Mutating a nanobody against a hydrogenase subunit D domain

A phenylalanine projects from a target helix, ringed by nanobody side chains. The target is an archaeal F420-non-reducing hydrogenase iron-sulfur subunit D domain-containing protein. Nothing here is measured: structures and outcomes alike are computed predictions.

Target sequence: MGKVIVFCCDAAYYGLNMVSKLIELPEEVEVVRVPCLGGVEFEAVVRALLDSVNVVLAGCHQNNCKNIDGSRLAKMRVELLRRMLEFIGMDADRVKHLEISTYEGLKLVEFLNEFATR

Starting nanobody: QVQLQESGGGLVQAGGSLRLSCAASGRISSSLIMGWFRQAPGKEREFVAAVLLDGSSTYYADSVKGRFTISRDNAKNTVFLQMNSLKPEDTAVYYCAGEFIDVGGTPSQYEMYWGKGTQVTVSS

Structure prediction before any mutation:
Amino acid sequence: MGKVIVFCCDAAYYGLNMVSKLIELPEEVEVVRVPCLGGVEFEAVVRALLDSVNVVLAGCHQNNCKNIDGSRLAKMRVELLRRMLEFIGMDADRVKHLEISTYEGLKLVEFLNEFATR
Amino acid sequence: QVQLQESGGGLVQAGGSLRLSCAASGRISSSLIMGWFRQAPGKEREFVAAVLLDGSSTYYADSVKGRFTISRDNAKNTVFLQMNSLKPEDTAVYYCAGEFIDVGGTPSQYEMYWGKGTQVTVSS
């Protein structure tokens, strides 16, 4: 099972921290806090995917994003990444975008536990 | 409409080399990925190699790794497949493929385009 990197915007990171006292994430999951998913470099995600690292982009809901286009851009980028994975015959589900509010930390943890054990 | 044209196929003895070219033409506003697939008679089409939009990220099927090299010219609409140490099992029709946004497309989104194919035959 490959390593997982989760890029969290502020809202998703806050939500994750609220539940972290109760539920540990799998060891293979690394969390990277970013101010905005729009700042996550496309080429960095491609390189991770090609190095057998699976990627989750956890951002704000599109209508409530503090950074106007960050989560929308991340969704578009993940769609492109999925097409690239399909082209080369890799599992397109190795990259995912999630919309996570400050109150949805459990949703993120549950997803990550399933994603890491696939 | 985007069109892909392969060239460079032919007959070669085992151990030999061939270089395939694929040129994409049409009103292309964006290129996501270009690559090569092959299909031997009676078999399913299989992935061979790809180069991603940045031009430096490449991926190869395990069966050709170390023997084939994909590259892209500076214009970014032409890709090459250098095939070295060819084996009879490399015999197939080789197809160029890519994902592009066609300026005239509706909706404007990436779509998959295929070339007509070029025959590569490797004799024992």

Numbering is sequential along each chain, not by an antibody scheme. That phenylalanine, target F87, meets binder I33, F37, F47, A50, A97, E99 and M112. All mutations are in the binder, and each variant is made from and compared with the template, the best design so far.

What does L52F+S57T do in CDR2, where L52 rests on target M84 and S57 grazes target V46?

Prediction: The variant is favored by the calculation and becomes the template. F52 reaches target V46, L50, M84 and I88, T57 makes only glancing contacts, and binder D54 now meets target E43. The ring probably fills this hydrophobic patch better, though neither mutation is tested alone.

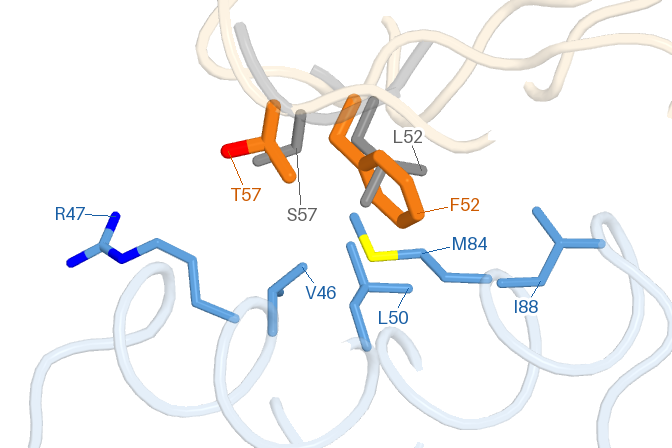
L52F+S57T with target V46, R47, L50, M84 and I88; old side chains are gray, new ones orange and target residues blue. Here and below, any dashes link polar atoms that lie close in one sampled model; the text counts only contacts that most of the models share.

In CDR3, A97 lies against target F87 and G98 brushes it. How does A97Y+G98N fare?

Prediction: It is predicted to bind far worse, and no reliable pose emerges. The larger side chains may crowd the space around target F87.

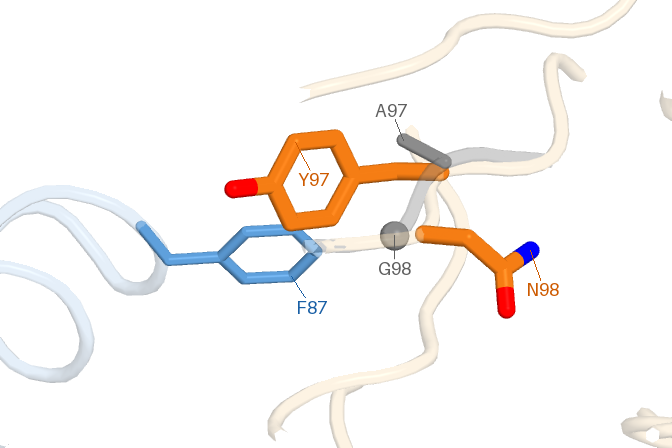
A97Y+G98N laid onto the template's pose, beside target F87.

What follows from G98W+M112V, given that M112 contacts target F87 and G98 only skims it?

Prediction: The calculation strongly disfavors the pair and cannot place the binder with confidence. Tryptophan may not fit, or valine may be too short to cover the target's ring.

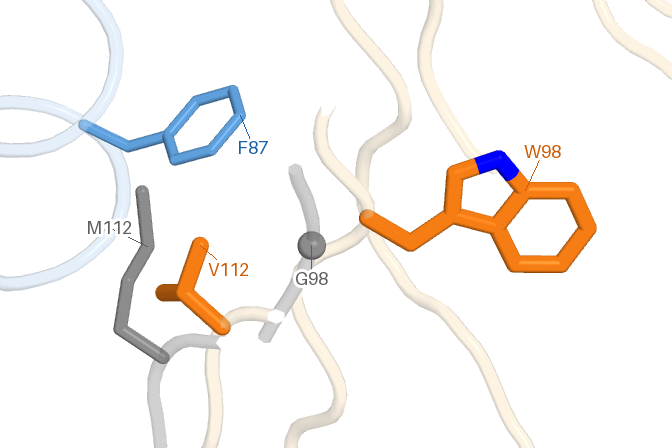
G98W+M112V near target F87.

Binder Y59 covers target L50, I88 and M90, while binder Y110 meets target L80 and R83, with a backbone hydrogen bond to the latter. What about Y59L+Y110W?

Prediction: These mutations are predicted to destabilize the complex greatly. With no dependable pose, the cause remains open.

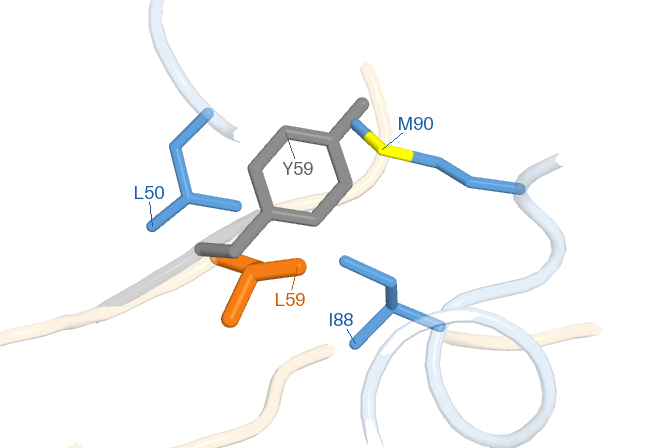
Y59L laid onto the template's pose, with target L50, I88 and M90.

G98 and E111 lightly touch target F87 and R83, respectively. What is the effect of G98E+E111S?

Prediction: Binding is predicted to weaken sharply, and the pose is uncertain. Position 98 may matter more to loop shape than its faint contact suggests.

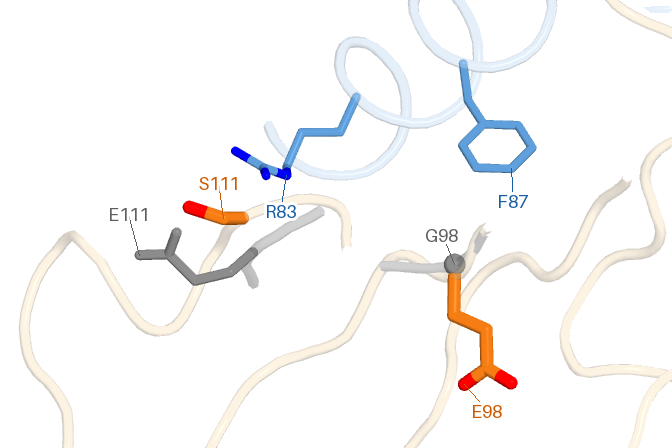
G98E+E111S laid onto the template's pose, with target R83 and F87.

How does D54Y+G98Y compare, when D54 leans on target E43 and G98 borders target F87?

Prediction: It is predicted to bind worse. Neither tyrosine holds a steady contact. Binder S56 gains a hydrogen bond to target E43 and binder E99 packs against target R83, but binder Y110 loses target L80 and its backbone bond to R83. CDR3 is plausibly displaced.

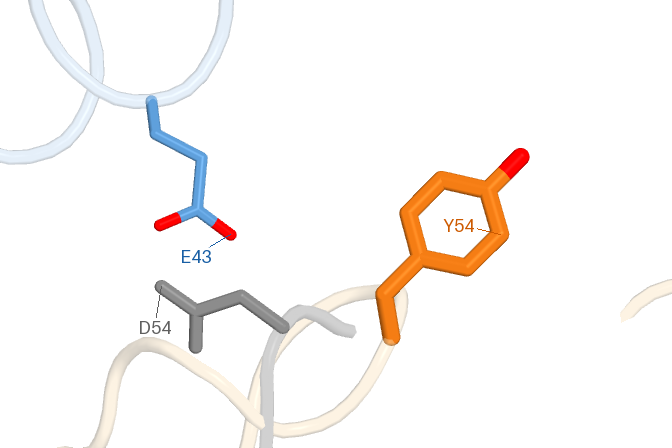
D54Y beside target E43.

I33 in CDR1 touches target F87, and F52 spans target V46, L50, M84 and I88. What comes of I33Y+F52Y?

Prediction: The variant is heavily disfavored by the calculation, leaving no trustworthy pose. Added bulk or buried hydroxyls could be costly on this hydrophobic surface.

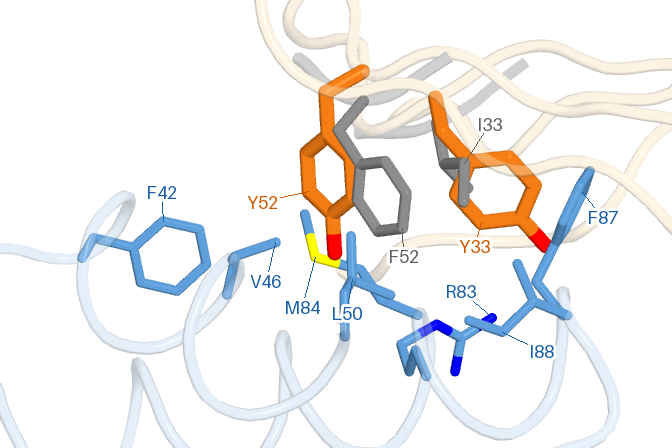
I33Y+F52Y laid onto the template's pose, with target F42, V46, L50, R83, M84, F87 and I88.

G55 has no steady target contact, and M112 rests on target F87. What does G55V+M112R do?

Prediction: The pair is predicted to strengthen binding and joins the template. V55 meets target E43, R112 keeps target F87, and binder T57 settles on target V46. Binder L53 and D54 release target F42 and E43, respectively. Valine may add useful surface, and arginine can lie along an aromatic ring, but their contributions cannot be separated.

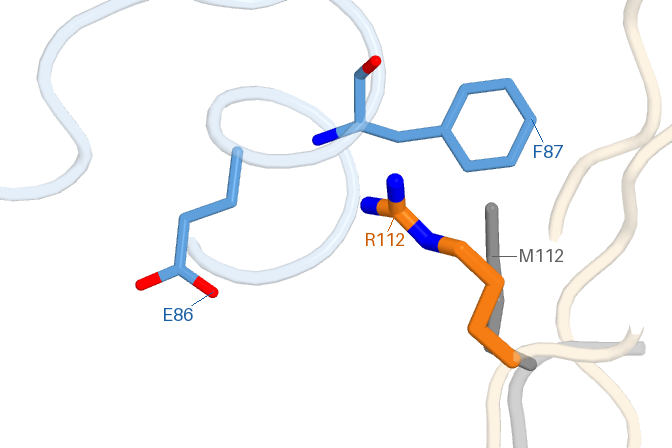
M112R with target E86 and F87.

L32 in CDR1 now contacts target L80, R83 and M84, and G98 grazes target F87. How does L32I+G98L fare?

Prediction: The calculation disfavors it. I32 misses target M84, which binder I33 picks up, and L98 has no steady contact. Binder Y110 loses its backbone bond to target R83, again suggesting that replacing G98 disturbs CDR3.

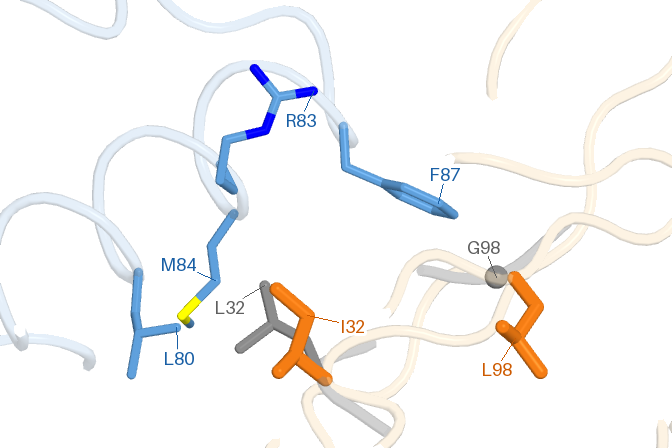
L32I+G98L with target L80, R83, M84 and F87.

What happens with A97I+E111T, where A97 abuts target F87 and E111 brushes target R83?

Prediction: Much worse binding is predicted. Both positions keep their contacts, which therefore do not explain the result.

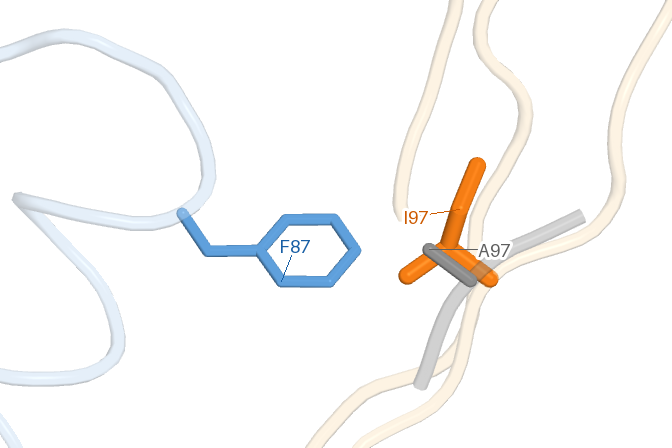
A97I beside target F87.

V55 touches target E43, while Y110 lies on target L80 and R83 and bonds to R83 through the backbone. What does V55I+Y110P change?

Prediction: It is predicted to destabilize the complex. P110 keeps those interactions and I55 adds target V46, but binder T57 loses V46 and binder L32 loses target R83. These neighboring losses may outweigh the gain.

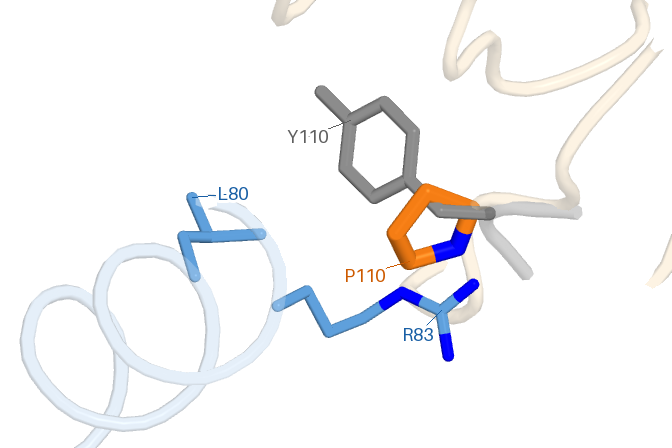
Y110P with target L80 and R83.

How does L32M+I33M compare, with L32 on target L80, R83 and M84, and I33 on target F87?

Prediction: This variant is predicted to bind worse. M32 keeps its partners and M33 adds target R83 and M84, while binder F52 loses target V46. Flexible methionines may cost more to hold still than their reach repays.

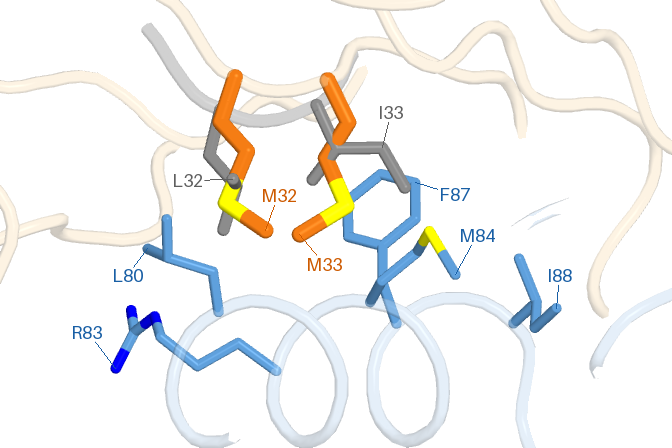
L32M+I33M with target L80, R83, M84, F87 and I88.

F52 covers target V46, L50, M84 and I88, and A97 meets target F87. What follows from F52P+A97L?

Prediction: The pair is predicted to weaken binding greatly. The pose shifts, with P52 on target L80 and M84 and L97 still on target F87. Binder D54 gains a salt bridge to target R77, but binder V55 and T57 lose their packing. Proline probably cannot fill the ring's place, and leucine may crowd position 97.

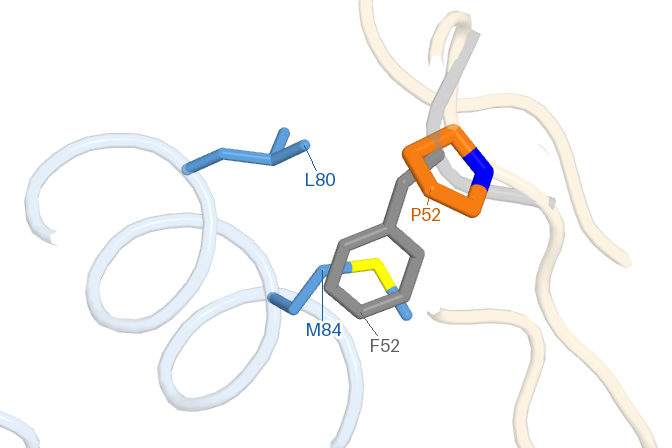
F52P with target L80 and M84, the template binder laid onto the new pose.

What about V55N+Y59M, where V55 contacts target E43 and Y59 contacts target L50, I88 and M90?

Prediction: The calculation strongly disfavors it. N55 only grazes target F42, and M59 meets target L50 and M84. Binder R112 gains hydrogen bonds to the target backbone, but binder F52 trades target V46 and L50 for F42, suggesting a poorly seated CDR2.

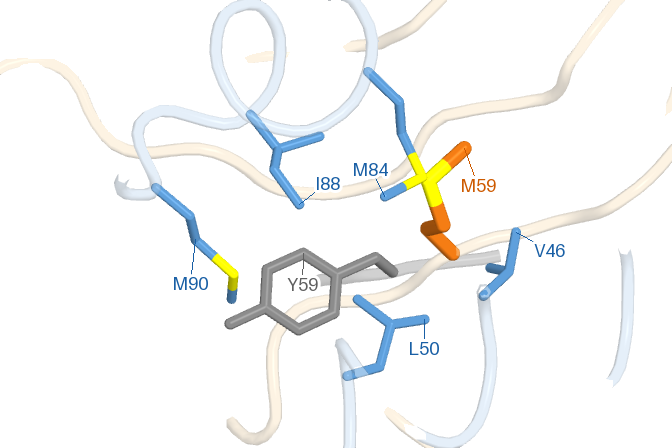
Y59M with target V46, L50, M84, I88 and M90.

E99 forms a salt bridge with target R83 and touches target F87, while Y59 covers target L50, I88 and M90. How does Y59I+E99Q fare?

Prediction: It is predicted to bind far worse. Q99 keeps target F87 without the bridge, I59 retains only target L50, and binder F52 loses target L50 and I88. Lost charge pairing and thinner packing may both contribute.

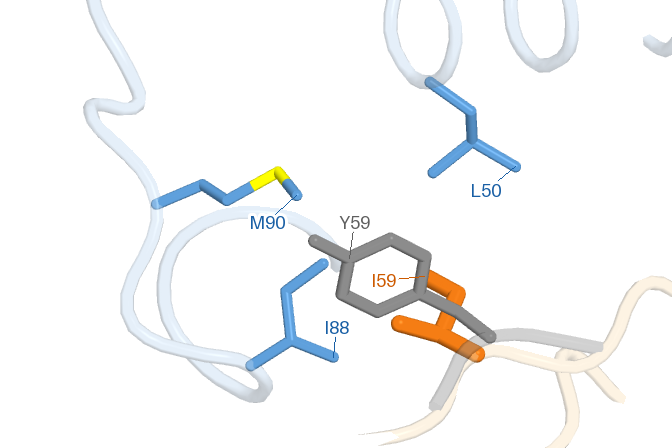
Y59I with target L50, I88 and M90.

V55 and T57 rest on target E43 and V46, respectively. What comes of V55N+T57W?

Prediction: The mutations are predicted to destabilize the complex severely. W57 spreads over target E43, V46, R47 and L50, while N55 disengages and binder F52 loses target V46 and L50. Tryptophan may compete with F52 for the same surface.

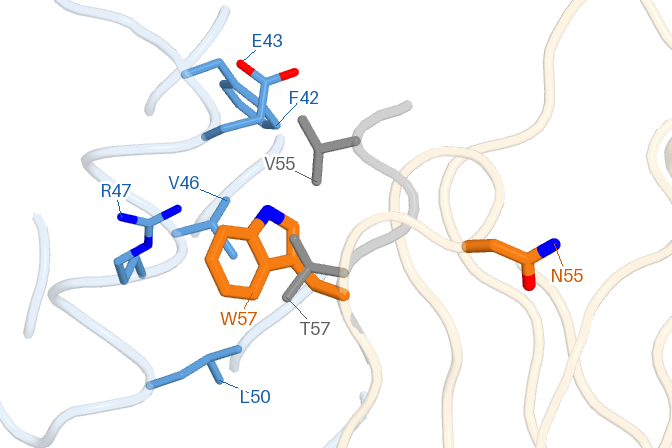
V55N+T57W with target F42, E43, V46, R47 and L50.

What does L32H+Y59T do, given L32 on target L80, R83 and M84, and Y59 on target L50, I88 and M90?

Prediction: Predicted binding is about the same, and the template stays. H32 keeps target L80 and M84, T59 keeps target L50 and I88, and binder T57 gains a hydrogen bond to target E43 that may offset the lost packing.

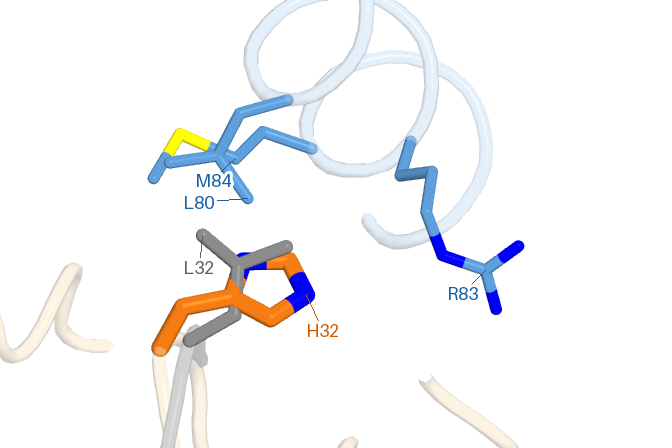
L32H with target L80, R83 and M84.

G35 skims target F87, while E99 touches that ring and pairs with target R83. What is the effect of G35Q+E99G?

Prediction: Binding is predicted to weaken greatly. Q35 and binder R112 hydrogen-bond to the backbone of target F87, but the salt bridge is gone, binder F37 and A50 lose F87, and binder F47 loses target I88. The new bonds apparently cannot make up for this.

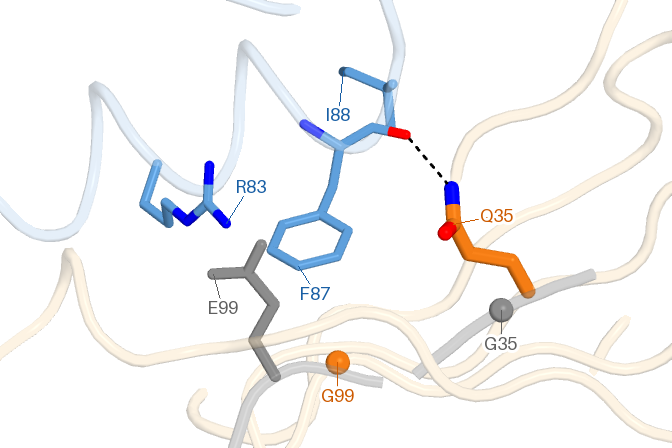
G35Q+E99G with target R83, F87 and I88.

The best design is L52F+G55V+S57T+M112R. It is predicted to bind far better than the start, with moderate confidence in the modelled interface.

Final sequence: QVQLQESGGGLVQAGGSLRLSCAASGRISSSLIMGWFRQAPGKEREFVAAVFLDVSTTYYADSVKGRFTISRDNAKNTVFLQMNSLKPEDTAVYYCAGEFIDVGGTPSQYERYWGKGTQVTVSS

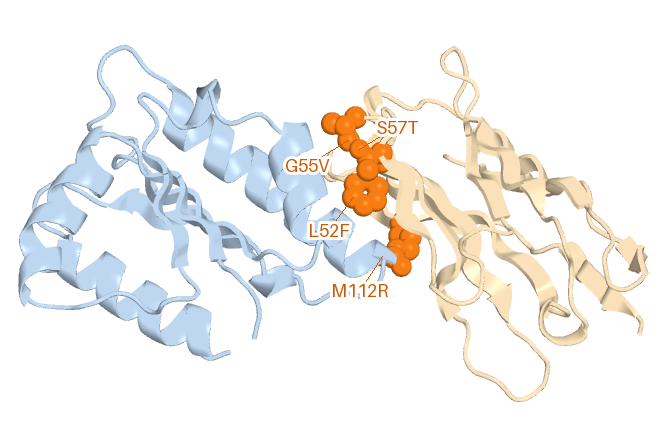
The final complex, with the target pale blue, the binder pale orange and side chains that differ from the start as orange spheres.

The predictions favor a binder that encloses target F87 with I33, F37, A50, A97, E99 and R112. Alanine at binder position 97 and glycine at 98 appear best kept, since every variant enlarging either is disfavored, though always alongside a second mutation. Target R83 appears to want an acidic partner at binder position 99, with binder L32 and Y110 packing against it and target L80.

On the hydrophobic patch of target V46, L50, M84 and I88, the calculation favors binder F52, accompanied by compact V55 and T57. Binder Y59 extends the cover to target M90; variants with leucine, isoleucine or methionine there are strongly disfavored, although threonine is tolerated together with L32H. The predictions argue against crowding target F87, giving up the salt bridge, or adding contacts that pull binder F52 off its patch.